# Mutating a nanobody against the DUSP10 rhodanese domain

The target is the rhodanese domain of human dual specificity protein phosphatase 10 (DUSP10).

Target sequence: PSQGPVIIDCRPFMEYNKSHIQGAVHINCADKISRRRLQQGKITVLDLISCREGKDSFKRIFSKEIIVYDENTNEPSRVMPSQPLHIVLESLKREGKEPLVLKGGLSSFKQNHENLCD

Starting nanobody: QVQLQESGGGLVQPGGSLRLSCAASGFTLSNYTMSWVRQAPGEGREWVSYILPGISFVYYADSVKGRFTIARDNVKNTLYLLMDSLKSDDTAVYYCARAGEPRTIDLRIEDYHVWGQGTQVTVSS

This is the structural model for those sequences.
Amino acid sequence: PSQGPVIIDCRPFMEYNKSHIQGAVHINCADKISRRRLQQGKITVLDLISCREGKDSFKRIFSKEIIVYDENTNEPSRVMPSQPLHIVLESLKREGKEPLVLKGGLSSFKQNHENLCD
Amino acid sequence: QVQLQESGGGLVQPGGSLRLSCAASGFTLSNYTMSWVRQAPGEGREWVSYILPGISFVYYADSVKGRFTIARDNVKNTLYLLMDSLKSDDTAVYYCARAGEPRTIDLRIEDYHVWGQGTQVTVSS
């Protein structure tokens, strides 16, 4: 079967646990220290993936196609550099990945695709 | 100049097939989410299918799932909609549309800023 893109949820774990896009991998980017270390290149996105299944899924991606989302960012080009979404996107780009951003985040996705959420 | 031009529509009998084409100019089609949207006479626009930037994820409306295939040819910079097992309910003007920003996934019709002129598909005996 086809390998789809990896979908990364940048929201806090409690929000991920309440609802997320089917198959999305949670990245634990809630605390300021982790974000700064990621920003500085001292750790990678893989290091912040919350569970082993998510790490394994991320490692198995042969392609560079990754989708990243948060709760409701509509204009990813205007996100402040300190925000989790921006930091994760920049870290992935430094790793040679070509991430895509889900415009409008989970909130917008649910309006049209609630059946694809857990 | 950013443009989308649809072609390939026409009259077909129920059960028939058509391939719609959407030629893109002025931008690289694979950098954007691309959609097919249709509008039947007197009705609102209905999202038919979309394909994400990059390789793999496609979406189909339940009404066309299993019958329609969206595809992208990066060499010709052209988007396709392969329509099989056509039914009278598929009669509509079909539009190709591009998301407003590169490398984003836009799932609301109002976020699509570039539209083609449309191509008529008519399914009747």

Numbering is sequential along each chain. The target site includes strand residues I67 and L100 to L102, helical residues S108, F109, Q111 and N112, and loop residues such as P5, E65, E98, K103, H113 and L116. All structures and outcomes here, however plausible, are computed predictions rather than measurements.

## Design 1: L29I, I55L, P102R, T104V

The mutations span the binder's CDR1 (29), CDR2 (55) and CDR3 (102, 104). The starting nanobody cannot be placed reliably on the target, so its contacts are unknown.

Flagging this set as probably tighter than the start; it becomes the current lead. L55 rests against target K64 and E65, with a backbone hydrogen bond to E65, and V104 meets target K103. I29 and R102 make no lasting contact. No single mutation can take the credit.

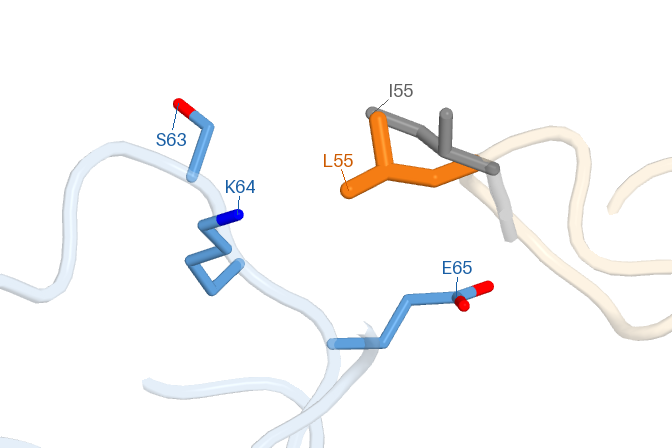
I55L beside target S63, K64 and E65, with the old side chain gray, the new one orange and target residues blue. In every panel, a dashed line is a polar contact in that particular model; the text counts only contacts that most of the models share.

## Design 2: D106S, H113T

In CDR3, D106 forms a salt bridge with target K103, while binder H113 has no stable contact.

The model says the pair strengthens the interface, and both carry forward. S106 only grazes target K103, whose salt bridge partner becomes binder E101 in place of D106 and D111. Binder R108 gains a hydrogen bond to target S108, while R103 loses its backbone bond to target V101. The benefit may lie in this rearrangement.

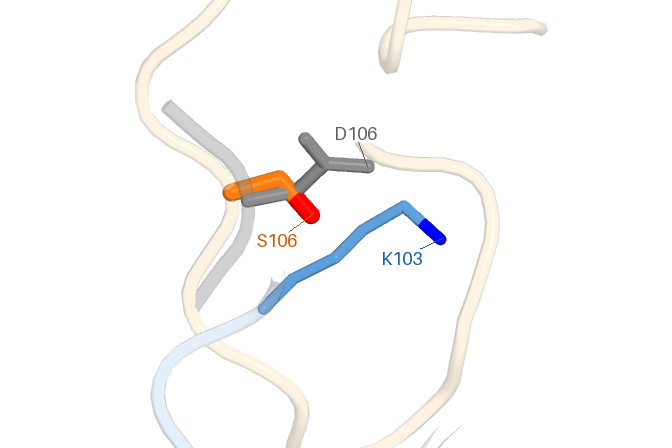
D106S beside target K103.

## Design 3: L55R, Y59Q, R103N, I105W

In CDR2, L55 touches target E65 and Y59 touches target H113. In CDR3, R103 bonds to target E98 and leans on L100, while I105 covers target I67, L100 and L102.

These substitutions sharply reduce predicted affinity and are dropped. R55 reaches target S63, Q59 only brushes target L116, and N103 loses target E98. W105 keeps its backbone bonds but loses target L100. A missing salt bridge or an oversized ring could each contribute.

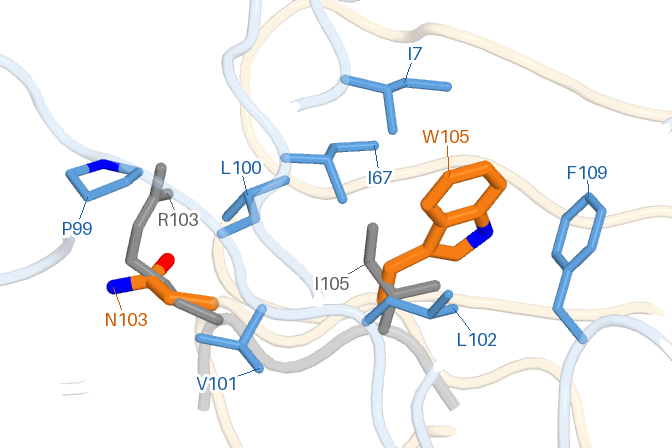
I105W and R103N near target I67, L100, V101 and L102.

## Design 4: L107V

L107 in CDR3 sits against target L102 and F109.

If the binder takes on L107V, its engagement will likely be preserved; the current lead stays. Valine keeps both contacts, adds target H113 and makes a backbone hydrogen bond to target N112, while binder Y59 loses target H113. Either aliphatic side chain seems to suit this hydrophobic patch.

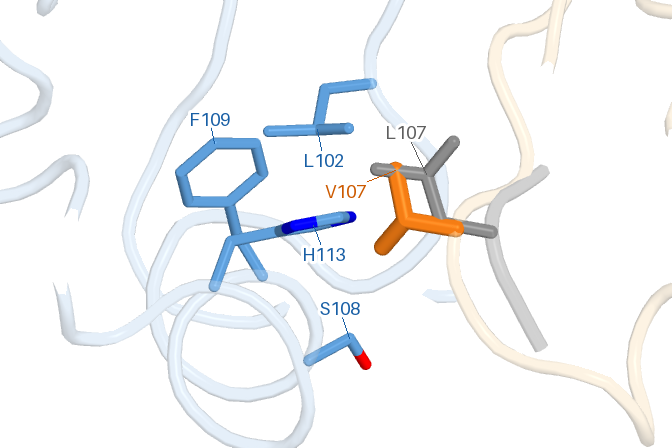
L107V among target L102, S108, F109 and H113.

## Design 5: A99G, L107V

L107, on target L102 and F109, now changes together with A99, a CDR3 residue without a regular target partner.

Flagging the pair as probably slightly tighter; both enter the current lead. V107 makes the same contacts as in design 4, plus target S108, and G99 makes none. Because L107V alone is neutral, glycine may help indirectly, perhaps by letting the loop settle. Binder R103 also regains its backbone bond to target V101.

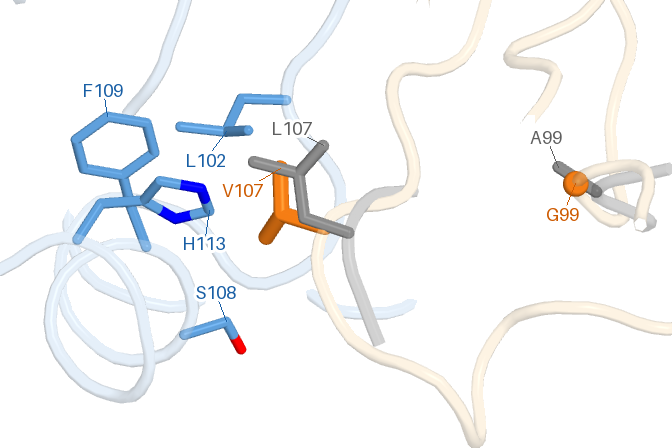
L107V and A99G with target L102, S108, F109 and H113.

## Design 6: S56Y, E101H

S56 in CDR2 skims target E65, and E101 in CDR3 skims target P76 and S77.

The model says the interface is about as strong as before, so neither is kept. Y56 finds no consistent partner, and H101 just reaches target K103. Both positions appear peripheral in this pose.

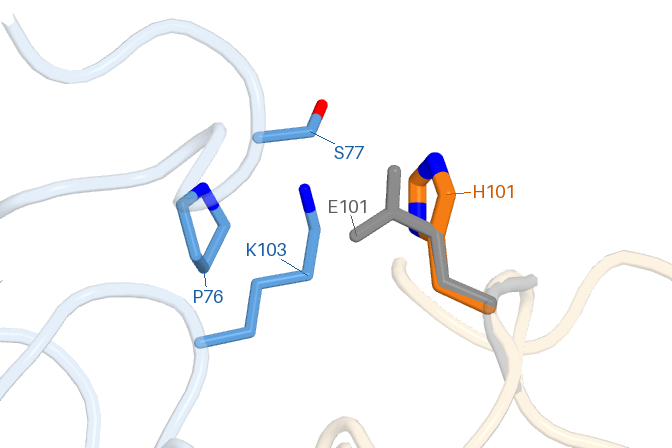
E101H near target P76, S77 and K103.

## Design 7: S56Y, R103K

S56 lightly touches target E65. Binder R103 forms a salt bridge with that glutamate, lies on target L100 and hydrogen-bonds to the backbone of target E98 and V101.

The substitutions reduce predicted affinity and are discarded. Y56 now contacts target Q3, G4, S63 and E65, while binder F57 loses target P5. The new lysine pairs with target E98 but lacks the E65 bridge and the bond to the E98 backbone. Arginine's broader hydrogen-bonding head may matter, although the tyrosine could share the blame.

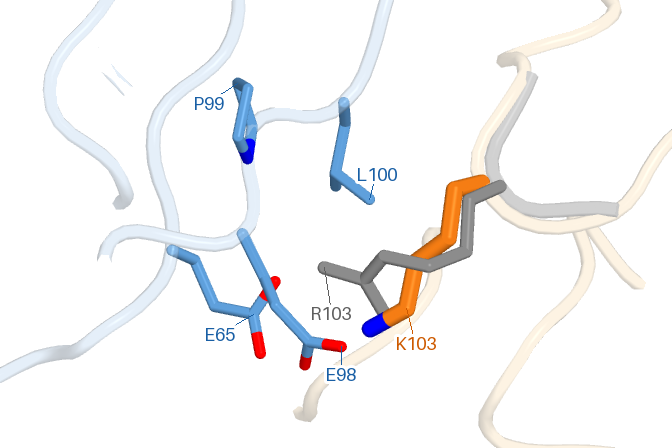
R103K with target E65, E98, P99 and L100.

## Design 8: P53I, G54N, L55R, E101T

In CDR2, P53 rests on target L100, while G54 and L55 graze target E65. E101 in CDR3 brushes target P76 and S77.

With these mutations, engagement will likely be impaired, and the current lead stands. I53 keeps target L100, N54 and R55 make backbone bonds to target E65, R55 also bonds to target Q3, and T101 has no partner. Binder Y50 loses target H113, and R103 loses its bond to target V101. Replacing proline and glycine may reshape CDR2, but the cause is not isolated.

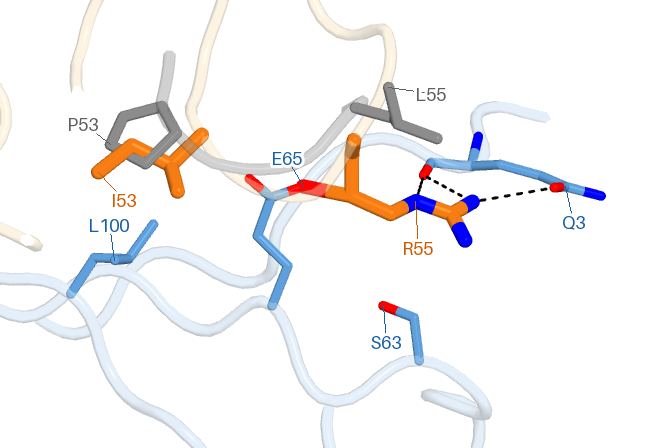
L55R and P53I with target Q3, S63, E65 and L100.

## Design 9: L55K

Binder L55, in marginal contact with target E65, changes alone.

Flagging L55K as probably indistinguishable from the current lead; leucine stays. K55 hydrogen-bonds to target S63 and, through backbone, to E65. The same Y50 and R103 contacts disappear as in design 8, so those losses alone seem insufficient to explain that result. Here, gains and losses may cancel.

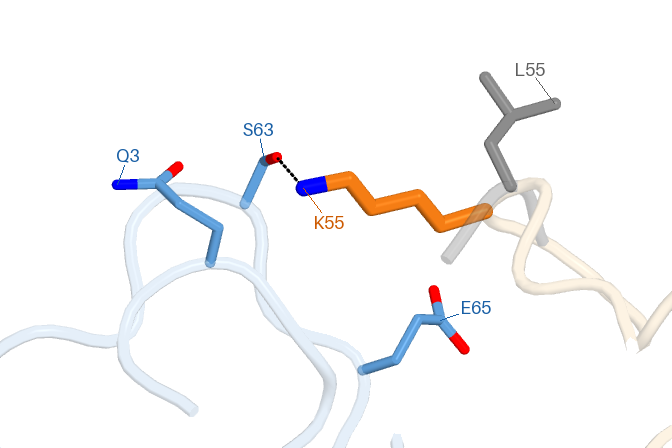
L55K near target Q3, S63 and E65.

## Design 10: S56D

Binder S56 sits at the fringe of target E65.

The model says S56D slightly strengthens the interface, and it is kept. D56 has no persistent contact, while Y59 loses target H113 and V107 loses target L102. The contacts do not explain the gain.

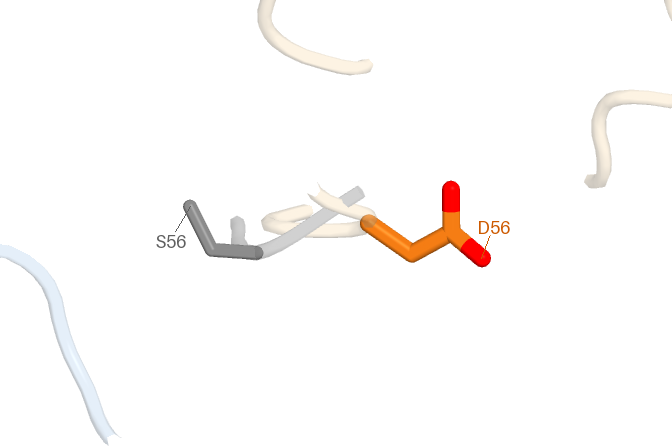
S56D, with the old binder laid onto the new pose and no target residue close enough to draw.

## Design 11: V107N

Binder V107 lies against target F109 and makes a backbone hydrogen bond to target N112.

The V107N substitution greatly reduces predicted affinity, so valine stays. N107 keeps the backbone bond and adds a hydrogen bond to target S108, but gives up F109. Binder F57 also loses target G4 and P5. Since leucine and valine perform alike, the likely requirement is a nonpolar side chain against the phenyl ring.

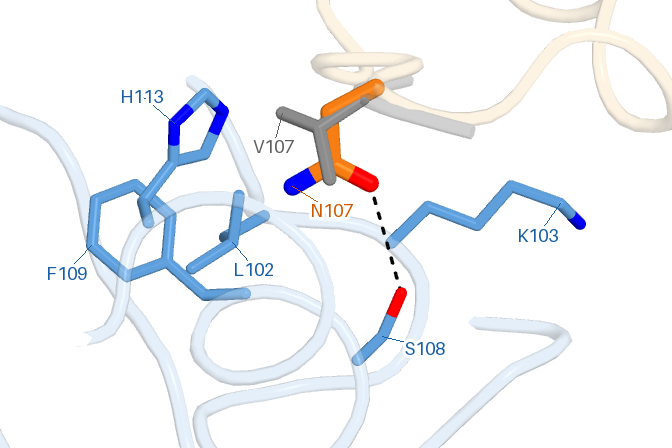
V107N among target L102, S108, F109 and H113.

## Design 12: V58A

V58 in CDR2 makes no sustained contact with the target.

If the binder takes on V58A, engagement will likely be slightly enhanced, and it joins the current lead. A58 is equally uninvolved, though framework W47 gains contact with target N112. Any benefit is presumably indirect.

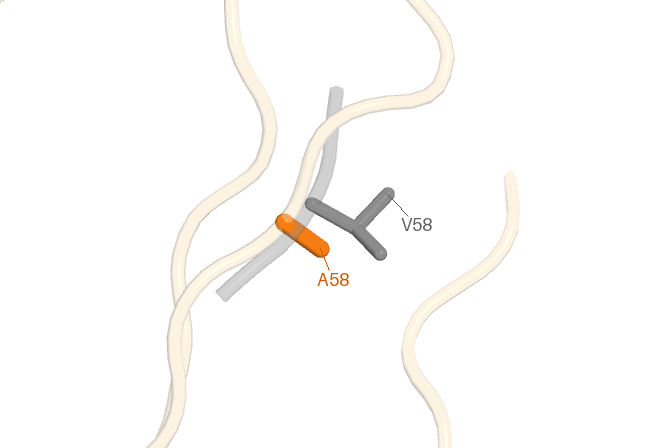
V58A, with no target residue near enough to show.

## Design 13: P53N, R103G

Binder P53 and R103 both lean on target L100, and R103 also bonds to target E65, E98 and V101.

Flagging the pair as probably looser; neither is retained. N53 still touches target L100, but G103 keeps only the backbone bond to target V101. Losing the arginine side chain is a plausible cause, in line with designs 3 and 7, though it never changes alone.

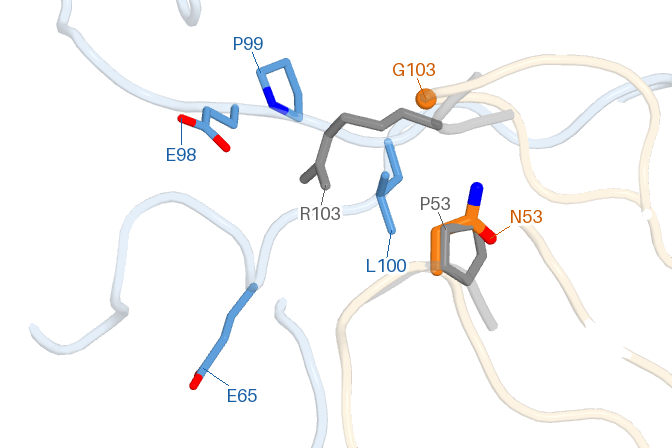
R103G and P53N with target E65, E98, P99 and L100.

## Design 14: N31D

N31 in CDR1 has no stable target partner.

The model says N31D strengthens the interface slightly, and it carries forward. D31 has no partner either. Binder R103 gains packing against target E98 and loses its salt bridge to target E65, which offers no clear explanation.

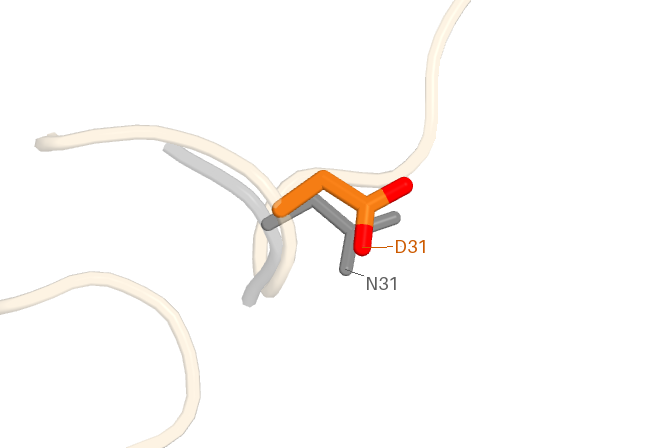
N31D, with no target residue within drawing range.

## Design 15: Y59N

In the current lead, Y59 of CDR2 rests against target L116.

The Y59N substitution reduces predicted affinity, so tyrosine stays. N59 only grazes target H113. Binder W47 loses that histidine, and V107 loses target S108 and F109. The aromatic ring may brace this whole side of the interface.

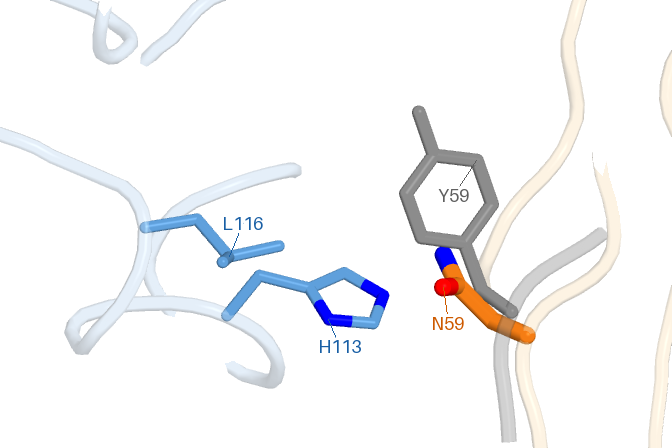
Y59N near target H113 and L116.

## The resulting nanobody

Design 14 is the best overall, with a confidently modelled interface and far better predicted binding than the start. It carries L29I, N31D, I55L, S56D, V58A, A99G, P102R, T104V, D106S, L107V and H113T.

Final sequence: QVQLQESGGGLVQPGGSLRLSCAASGFTISDYTMSWVRQAPGEGREWVSYILPGLDFAYYADSVKGRFTIARDNVKNTLYLLMDSLKSDDTAVYYCARGGERRVISVRIEDYTVWGQGTQVTVSS

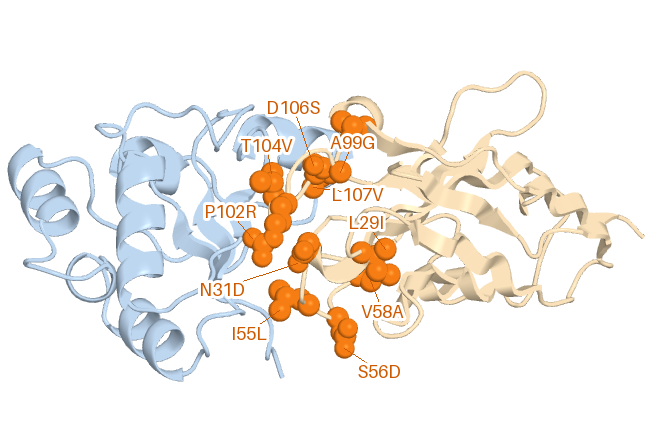
The final complex, with the target pale blue, the binder pale orange and side chains that differ from the start as orange spheres.

## What this target wants

The predictions favor a CDR3 that pairs with the target strand, with binder R103 and I105 bonding backbone to backbone with target V101, and I105 also with target K103. They favor an aliphatic residue at binder position 107, against target F109. Isoleucine at 105, covering target I67, L100 and L102, and arginine at 103, reaching target E98, also look preferable, though that evidence comes from combined mutations.

Around this core, the predictions favor aromatic and nonpolar packing: binder Y59 on target L116, W47 and Y50 on target H113, P53 on target L100, and F57 on target Q3 to P5. Binder position 55 accepts leucine or lysine, and small gains come from D31, D56 and A58 without direct contact.

The changes to avoid are asparagine at binder 107 or 59 and, less certainly, extra bulk at 105 or loss of R103. In these models, an added hydrogen bond does not reliably repay lost hydrophobic packing.